# Mutating a nanobody against an HTH domain-containing protein

The target is a helix-turn-helix (HTH) domain-containing protein from a Chloroflexota bacterium, or possibly one domain of it. The site is mostly helical, with some adjoining loops, and mixes hydrophobic, polar and charged residues.

Target sequence: MARDTIRAVRLVYLYDLLKQEPQSIRDLALQCGVSNDTITRDLVDLQLAPMCLRLRALDGRWTVAEERDG

Starting nanobody: QVQLVESGGGLAQAGGSLRLSCAASGRTFSRYIMAWFRQPPGKEREFVAAGSRSGDTAYYADSVKGRFTISRDNAKNTVYLQMNSLKPEDTAVYYCAALLITKNNILGGFDYWGQGTQVTVSS

Backbone model:
């Protein structure tokens, strides 16, 4: 598979994992079979267009922040 | 076990639209990431789109952004690909694929694949 294909699928996978429960960067890296640095870059990408997720971290565990502005 | 069956392919003219469907059989469809791939004639299979389990977000290949939309209906165990503004370059066999989120799920490929549906776009 092309590298862009693997990354695209990983980004959607990370989205679903982060919505499921809070996760550390290390746990995400192990689940995806990539480095912590790769996960760190992926978390930045998830917050950019087109996904524009809002992420938060507590005690090193990351999750999707709820959208409550209103 | 999951079986995937694509439908909705066929012949379209450039600028036209087609909607592909992928019906899934088996348990726990809502636990799978669903994706579309395509294989153009004489080329390697390439990624088209992937959608989250709930269908609330998706990621697209650059070549189809703004023209194709992946969606899903978990009550009907079906994933869709709406293809608009079709180009001859979209000609390919289109495959749906399913990936189960589990611990240590390494990207060695999707777990299940459909048999494919042909899409042909003429000028």
């Amino acid at each position: 598979m092309a590298r862009d294909t693997i990354r695209a699928v990983r980004l959607v996978y990370l989205y679903d994992l982060l919505k499921q429960e809070p996760q550390s960067i290390r746990d995400l890296a192990l689940q995806c079979g990539v480095s912590n640095d790769t996960i760190t870059r992926d978390l930045v990408d998830l917050q950019l267009a087109p996904m524009c997720l809002r992420l938060r971290a507590l005690d090193g565990r990351w999750t999707v922040a709820e959208e409550r502005d209103g | 076990q999951v079986q995937l069956v694509e439908s909705g392919g066929g012949l379209a003219q450039a600028g036209g639209s087609l909607r592909l469907s992928c019906a899934a059989s088996g348990r726990t469809f809502s636990r799978y990431i669903m994706a579309w791939f395509r294989q153009p004639p004489g080329k390697e299979r390439e990624f088209v789109a992937a959608g989250s389990r709930s269908g609330d977000t998706a990621y697209y290949a650059d070549s189809v952004k703004g023209r194709f939309t992946i969606s899903r209906d978990n009550a009907k165990n079906t994933v869709y690909l709406q293809m608009n503004s079709l180009k001859p370059e979209d000609t390919a066999v289109y495959y749906c694929a399913a990936l189960l989120i589990t611990k240590n799920n390494i990207l060695g490929g999707f777990d299940y694949w459909g048999q494919g549906t042909q899409v042909t776009v003429s000028s």

All structures here are computed, and each mutation's effect is deduced from how a prediction rates the interface, with nothing measured. Residues are numbered sequentially along each chain, not by an antibody scheme. Each mutant is built on and compared with the baseline, the best design so far. Mutations are always in the nanobody, whose binding loops are CDR1, CDR2 and CDR3.

## p.Gly51Phe

Gly51 in CDR2 only grazes target Val12. What does an aromatic ring do here?

The modelled interaction gets weaker, and the nanobody cannot be placed reliably. Phenylalanine may be too large or rigid for this space.

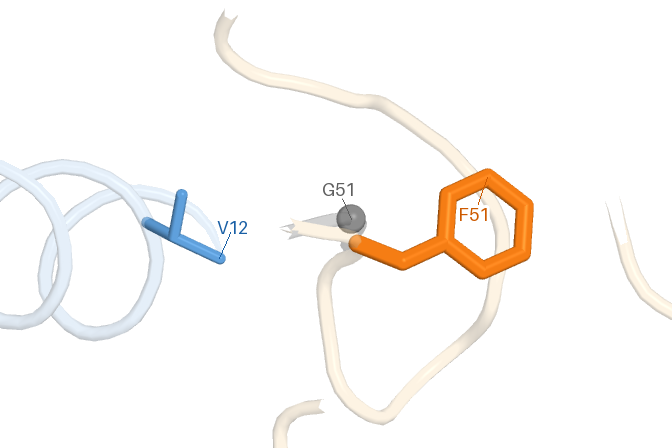
Close-up of p.Gly51Phe with target Val12, showing the old residue in gray, the new in orange and the target in blue. Only one of the repeated predictions is pictured each time, with dashes for its possible hydrogen bonds; only those that persist from model to model count as bonds in the text.

## p.Ile33Trp

Ile33 in CDR1 rests against target Val12 and Tyr13. How does the larger tryptophan compare?

It underperforms in silico. No dependable complex emerges, perhaps because the double ring crowds the target helix.

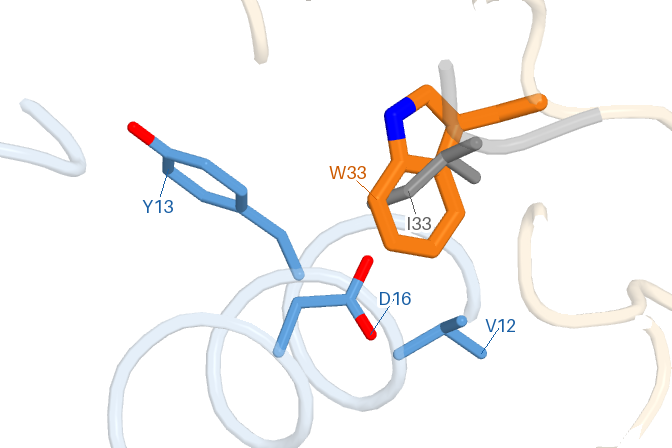
Close-up of p.Ile33Trp with target Val12, Tyr13 and Asp16.

## p.Ser52Val

Ser52 in CDR2 lies against target Tyr15. What follows when it becomes valine?

Predicted affinity is lower, and the binding position becomes uncertain. A branched side chain that cannot hydrogen-bond may be a poor neighbour for target Asp16.

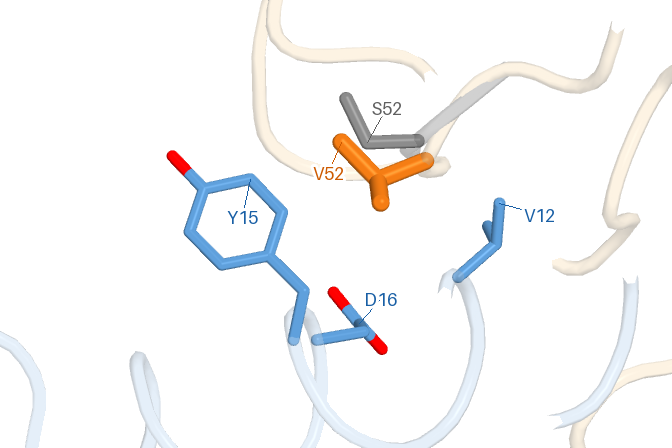
Close-up of p.Ser52Val with target Val12, Tyr15 and Asp16.

## p.Ser52Asn

What if the same serine, beside target Tyr15, becomes asparagine?

The modelled interaction gets stronger, and this mutant becomes the baseline. Asn52 contacts target Val12 and Asp16 and hydrogen-bonds to the latter. Pairing an amide with that carboxylate apparently outweighs the hydrogen bonds lost from binder Arg53 to the target's Asp16 backbone and Gln20, and from binder Asp56 to target Tyr15.

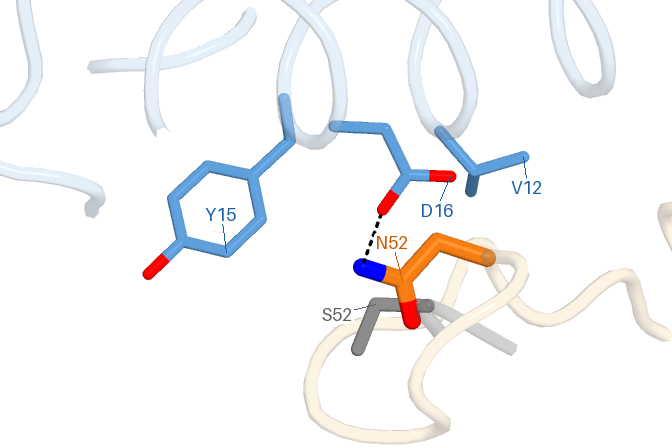
Close-up of p.Ser52Asn with target Val12, Tyr15 and Asp16.

## p.Asn52Ser + p.Arg53Ala + p.Thr57Val + p.Ile101Leu

In CDR2, Asn52 hydrogen-bonds to target Asp16, Arg53 forms a salt bridge with it, and Thr57 touches target Val12 and Tyr15. Ile101 in CDR3 meets target Tyr13. What does replacing all four do?

The combination is predicted to be harmful. Ser52 returns to target Tyr15, and Ala53 keeps only a backbone hydrogen bond to target Asp16. Val57 reaches target Met51, while Leu101 spans target Tyr13, Asp16 and Gln20. Losing side-chain bonds to the aspartate may outweigh these gains, although no single cause is isolated.

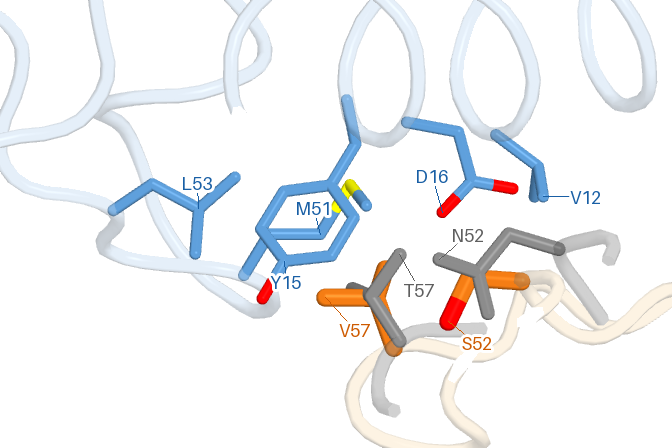
Close-up of p.Thr57Val + p.Asn52Ser with target Val12, Tyr15, Asp16 and Met51.

## p.Asn104Gly

Asn104 in CDR3 has no consistent contact with the target. Does removing its side chain matter?

Predicted affinity is higher, and Gly104 joins Asn52 in the baseline. Its backbone hydrogen-bonds to the backbone of target Gln31. Glycine's flexibility probably lets the loop adopt the necessary shape.

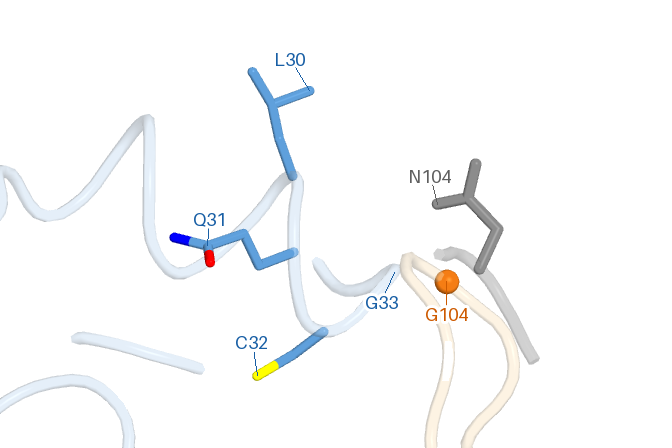
Close-up of p.Asn104Gly with target Leu30, Gln31, Cys32 and Gly33.

## p.Ile33Leu

In this baseline, Ile33 leans on target Val12. How does its isomer leucine fare?

The mutant underperforms in silico. Leu33 touches both Val9 and Val12 of the target, while binder Thr57 loses target Leu53. These contacts do not clearly explain the decline.

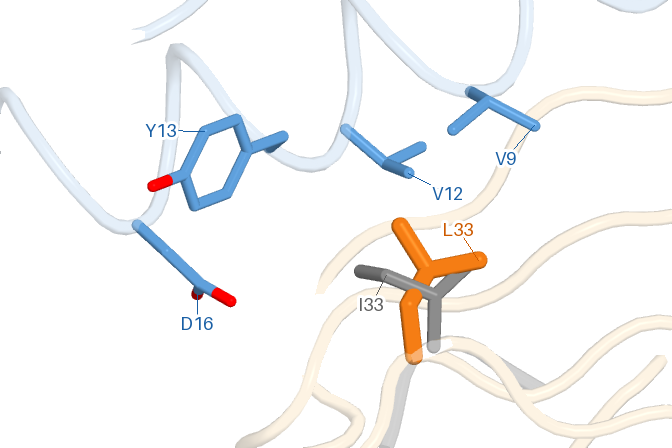
Close-up of p.Ile33Leu with target Val9, Val12, Tyr13 and Asp16.

## p.Ile33Ser + p.Asn52Gln + p.Ile101Pro + p.Gly104Trp

Binder Ile33 and Ile101 touch target Val12 and Tyr13 respectively, while Asn52 and Gly104 hydrogen-bond to target Asp16 and Gln31. What happens when all three loops change together?

The modelled interaction gets much weaker, leaving no trustworthy arrangement to inspect. Lost hydrophobic contact and a more constrained CDR3 backbone could both contribute.

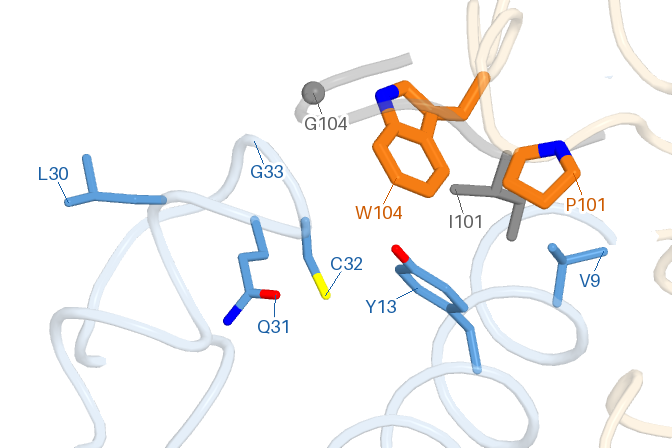
Close-up of p.Gly104Trp + p.Ile101Pro, laid onto the baseline pose, with target Val9, Tyr13 and Gln31.

## p.Asn105Ser

Asn105 in CDR3 has no regular partner on the target. What does shortening it to serine do?

The mutation is predicted to be harmless but brings no gain, so it is not kept. Ser105 also lacks a partner, which probably explains the result. Elsewhere, binder Ile33 gains target Tyr13 and binder Thr57 loses target Leu53.

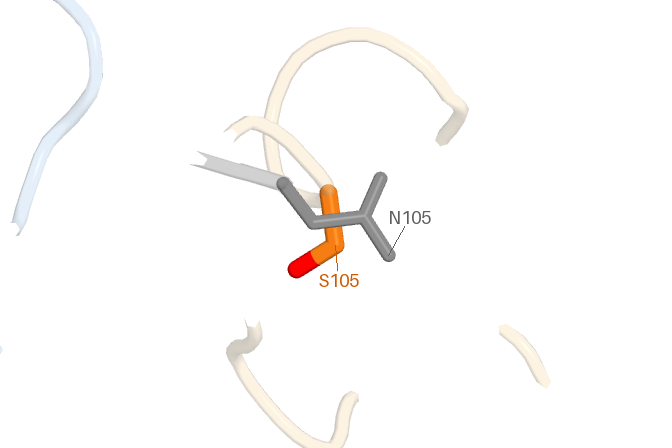
Close-up of p.Asn105Ser, with no target residue near enough to draw.

## p.Ile33Trp + p.Gly51Ala + p.Asp56Thr + p.Gly109Phe

Binder Ile33 contacts target Val12, which Gly51 brushes. Asp56 in CDR2 forms a salt bridge with target Lys19, and Gly109 in CDR3 skims target Met1. How does this set of replacements perform?

Predicted affinity is far lower, and the complex is poorly defined. Trp33, already unfavourable alone, is a plausible contributor, as is removing the charge at position 56.

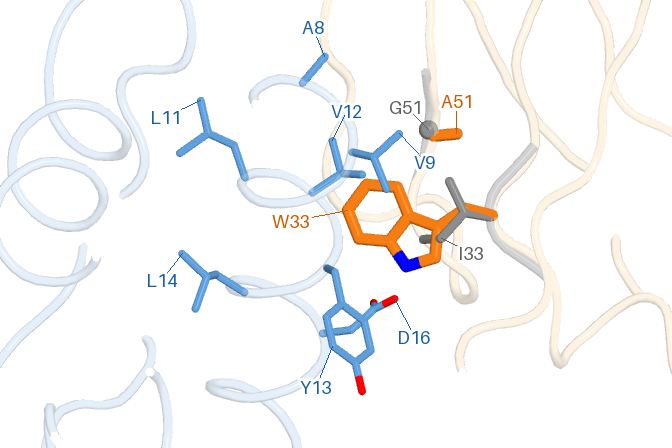
Close-up of p.Ile33Trp + p.Gly51Ala, laid onto the baseline pose, with target Val9, Val12 and Tyr13.

## p.Asn52Phe + p.Arg53Ile + p.Asp56His + p.Tyr59Thr

Within CDR2, Asn52 and Arg53 bond to target Asp16, Asp56 pairs with target Lys19, and Tyr59 covers target Ala8, Leu11 and Met51. What comes of changing them together?

The mutant underperforms severely in silico, with no reliable placement. It probably sacrifices both polar pairing and aromatic packing, but their shares cannot be separated.

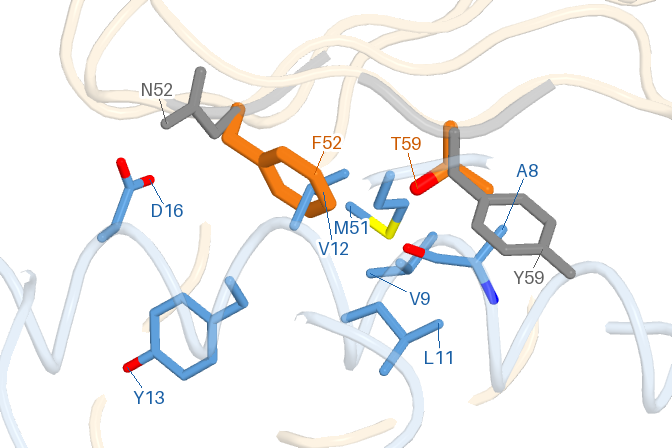
Close-up of p.Asn52Phe + p.Tyr59Thr, laid onto the baseline pose, with target Ala8, Leu11, Asp16 and Met51.

## p.Ala50Pro + p.Asn52Lys + p.Ile106Arg + p.Leu107Val

In CDR2, Ala50 grazes target Val12 and Asn52 bonds to target Asp16. In CDR3, Ile106 meets target Val9 and Arg10, and Leu107 meets target Ile6. What is the combined effect of these mutations?

They are predicted to be very harmful, and the new contacts cannot be assigned. Proline may distort the backbone, and Arg106 could be repelled by target Arg10.

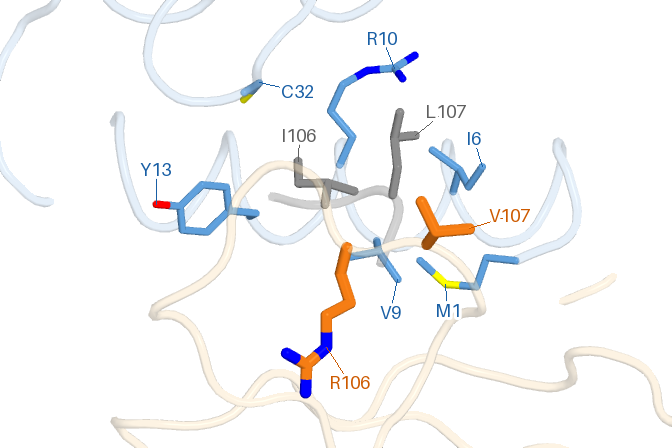
Close-up of p.Ile106Arg + p.Leu107Val, laid onto the baseline pose, with target Ile6, Val9 and Arg10.

## p.Thr57Gly

Binder Thr57 sits against target Val12, Tyr15 and Leu53. What happens without its side chain?

Predicted affinity is about the same, and the baseline stays. Gly57 makes only glancing contacts, binder Tyr59 loses target Met51, and binder Ile33 gains target Tyr13. Threonine's packing seems to bring little net benefit.

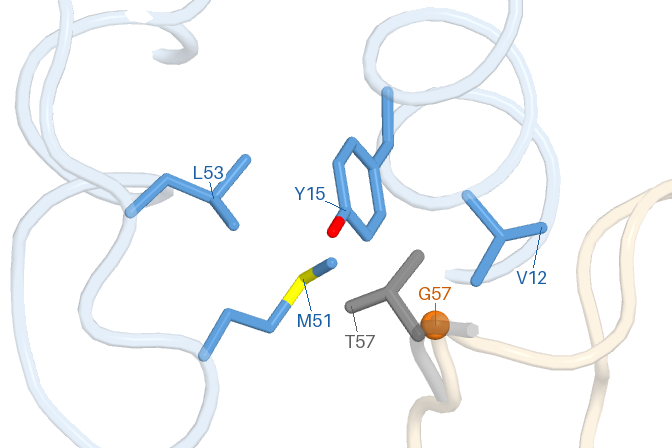
Close-up of p.Thr57Gly with target Val12, Tyr15, Met51 and Leu53.

## p.Ile101Leu

Binder Ile101 lies against target Tyr13. Does moving the side chain's branch point make a difference?

The modelled interaction gets weaker. Leu101 still touches that tyrosine, and binder Thr57 loses target Leu53, as it does without penalty in p.Asn105Ser. The contacts leave this result unexplained.

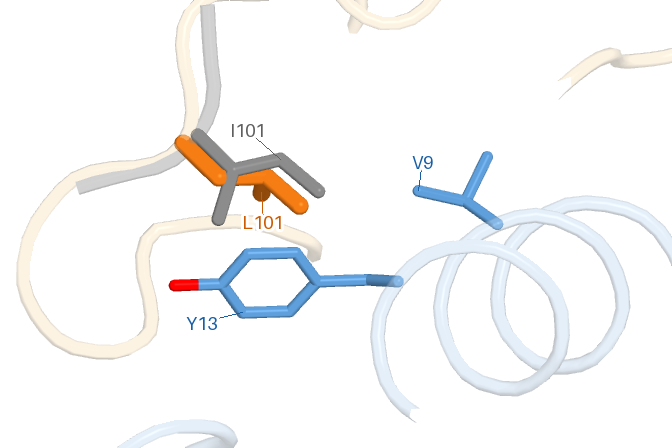
Close-up of p.Ile101Leu with target Val9 and Tyr13.

## p.Asp56Thr

Binder Asp56 touches target Tyr15 and forms a salt bridge with target Lys19, but also sits near the like-charged target Asp16. How does neutral threonine compare?

It is predicted to be harmful. Thr56 merely brushes the tyrosine, binder Ser54 loses its hydrogen bond to the lysine, and binder Thr57 loses target Val12 and Leu53. The lost attraction probably matters more than the relieved repulsion.

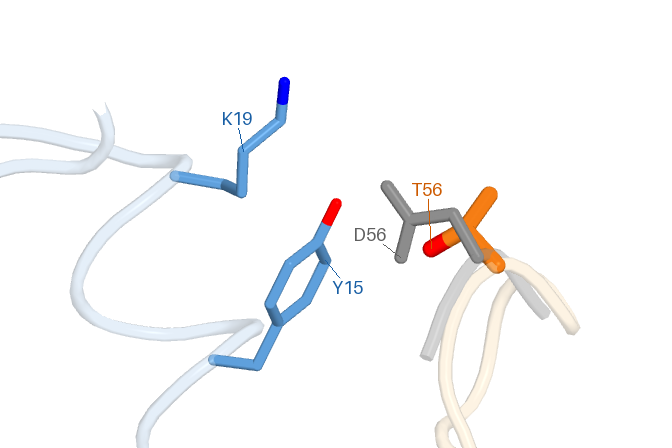
Close-up of p.Asp56Thr with target Tyr15 and Lys19.

## p.Ser54Thr

Ser54 in CDR2 hydrogen-bonds to target Lys19. What does an extra methyl group do?

The mutant roughly matches the baseline in silico and is not kept. Thr54 only skims target Asp16 and Lys19, suggesting that serine's hydrogen bond is dispensable.

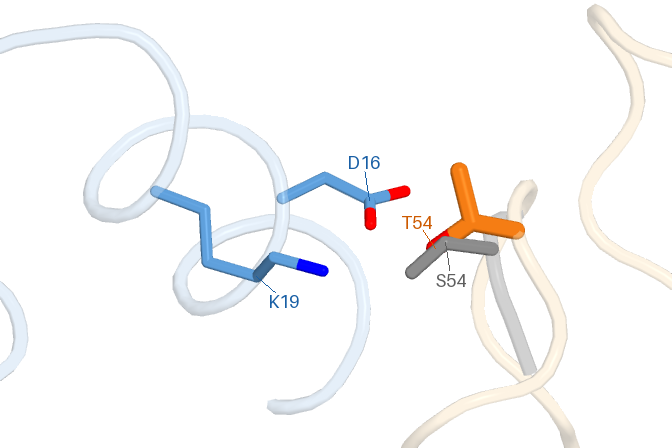
Close-up of p.Ser54Thr with target Asp16 and Lys19.

## p.Thr57Arg

What if binder Thr57, among target Val12, Tyr15 and Leu53, becomes a long, charged arginine?

Predicted affinity is lower. Arg57 contacts target Tyr15, Met51 and Leu53, but binder Tyr59 loses that methionine and binder Gly104 loses its bond to target Gln31. Since glycine is tolerated here, added bulk or charge is a likelier cause than the loss of threonine.

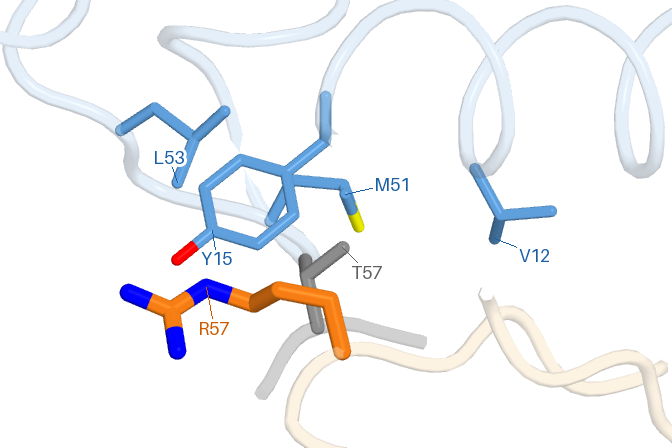
Close-up of p.Thr57Arg with target Val12, Tyr15, Met51 and Leu53.

## p.Arg53Asn

Binder Arg53 makes a salt bridge and a backbone hydrogen bond with target Asp16, and in this baseline also bonds to target Gln20. How does asparagine fare?

The modelled interaction gets much weaker, and no convincing complex forms. The shorter, neutral side chain probably cannot supply arginine's reach and charge.

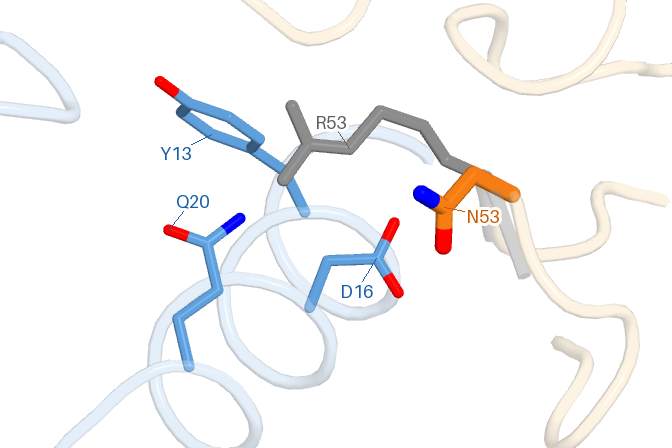
Close-up of p.Arg53Asn with target Tyr13, Asp16 and Gln20.

## p.Ile33Leu + p.Gly51Ile + p.Thr57Val + p.Ile101Val

Binder Ile33 and, faintly, Gly51 touch target Val12. Binder Thr57 meets target Val12, Tyr15 and Leu53, and binder Ile101 meets target Tyr13. What do four aliphatic replacements do together?

The mutant outperforms the baseline by a wide margin in silico and replaces it, with a shifted pose. Leu33 spans target Val9, Val12 and Tyr13, while Ile51 still only grazes Val12. Val57 contacts target Tyr15, Met51 and Leu53. Val101 meets target Tyr13, Asp16 and Leu17, and its backbone hydrogen-bonds to target Gln20.

Binder Phe47, Tyr59 and Thr102 gain contacts with target Val9, Leu46 and Tyr13 respectively, although Arg53 loses its salt bridge and Asn52 and Asp56 lose some packing. A better overall hydrophobic fit is plausible, but no single mutation earns the credit: Leu33 alone is unfavourable.

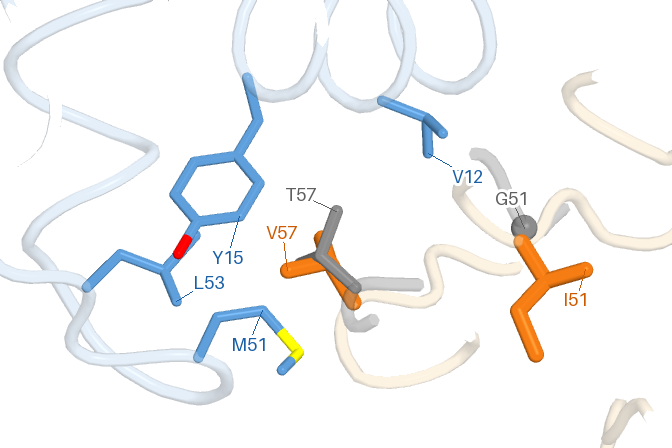
Close-up of p.Thr57Val + p.Gly51Ile with target Val12, Tyr15, Met51 and Leu53.

## What the target wants from a binder

The best design carries p.Ile33Leu + p.Gly51Ile + p.Ser52Asn + p.Thr57Val + p.Ile101Val + p.Asn104Gly. Its interface is confidently modelled, and its predicted affinity is far higher than the starting nanobody's.

Final sequence: QVQLVESGGGLAQAGGSLRLSCAASGRTFSRYLMAWFRQPPGKEREFVAAINRSGDVAYYADSVKGRFTISRDNAKNTVYLQMNSLKPEDTAVYYCAALLVTKGNILGGFDYWGQGTQVTVSS

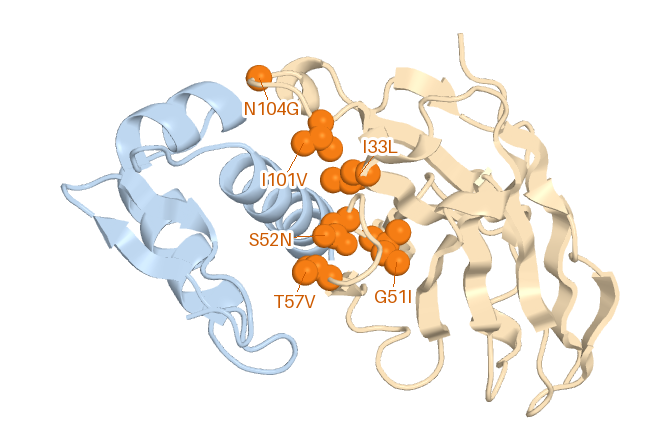
The whole final complex, with the target pale blue, the binder pale orange and side chains that differ from the start as orange spheres.

The predictions favor hydrophobic cover for the target's helical face. Medium-sized aliphatic residues at binder positions 33, 101 and 106 surround target Tyr13, framework Phe47 and CDR3 Phe110 meet target Val9, and binder Val57 and Tyr59 cover the patch around target Met51. Leu33, Ile51, Val57 and Val101 are supported only as a set.

They also favor polar partners for target Asp16, namely asparagine at binder position 52 and arginine at 53, although the final pose lacks the salt bridge. Aspartate is preferred to threonine at 56, at least before the pose shifts. Glycine suits position 104, in a CDR3 stretch whose backbone ends up hydrogen-bonding to target Tyr13.

The predictions argue against large aromatic rings at binder positions 33 and 51, valine at 52, asparagine at 53, arginine at 57 and leucine at 101.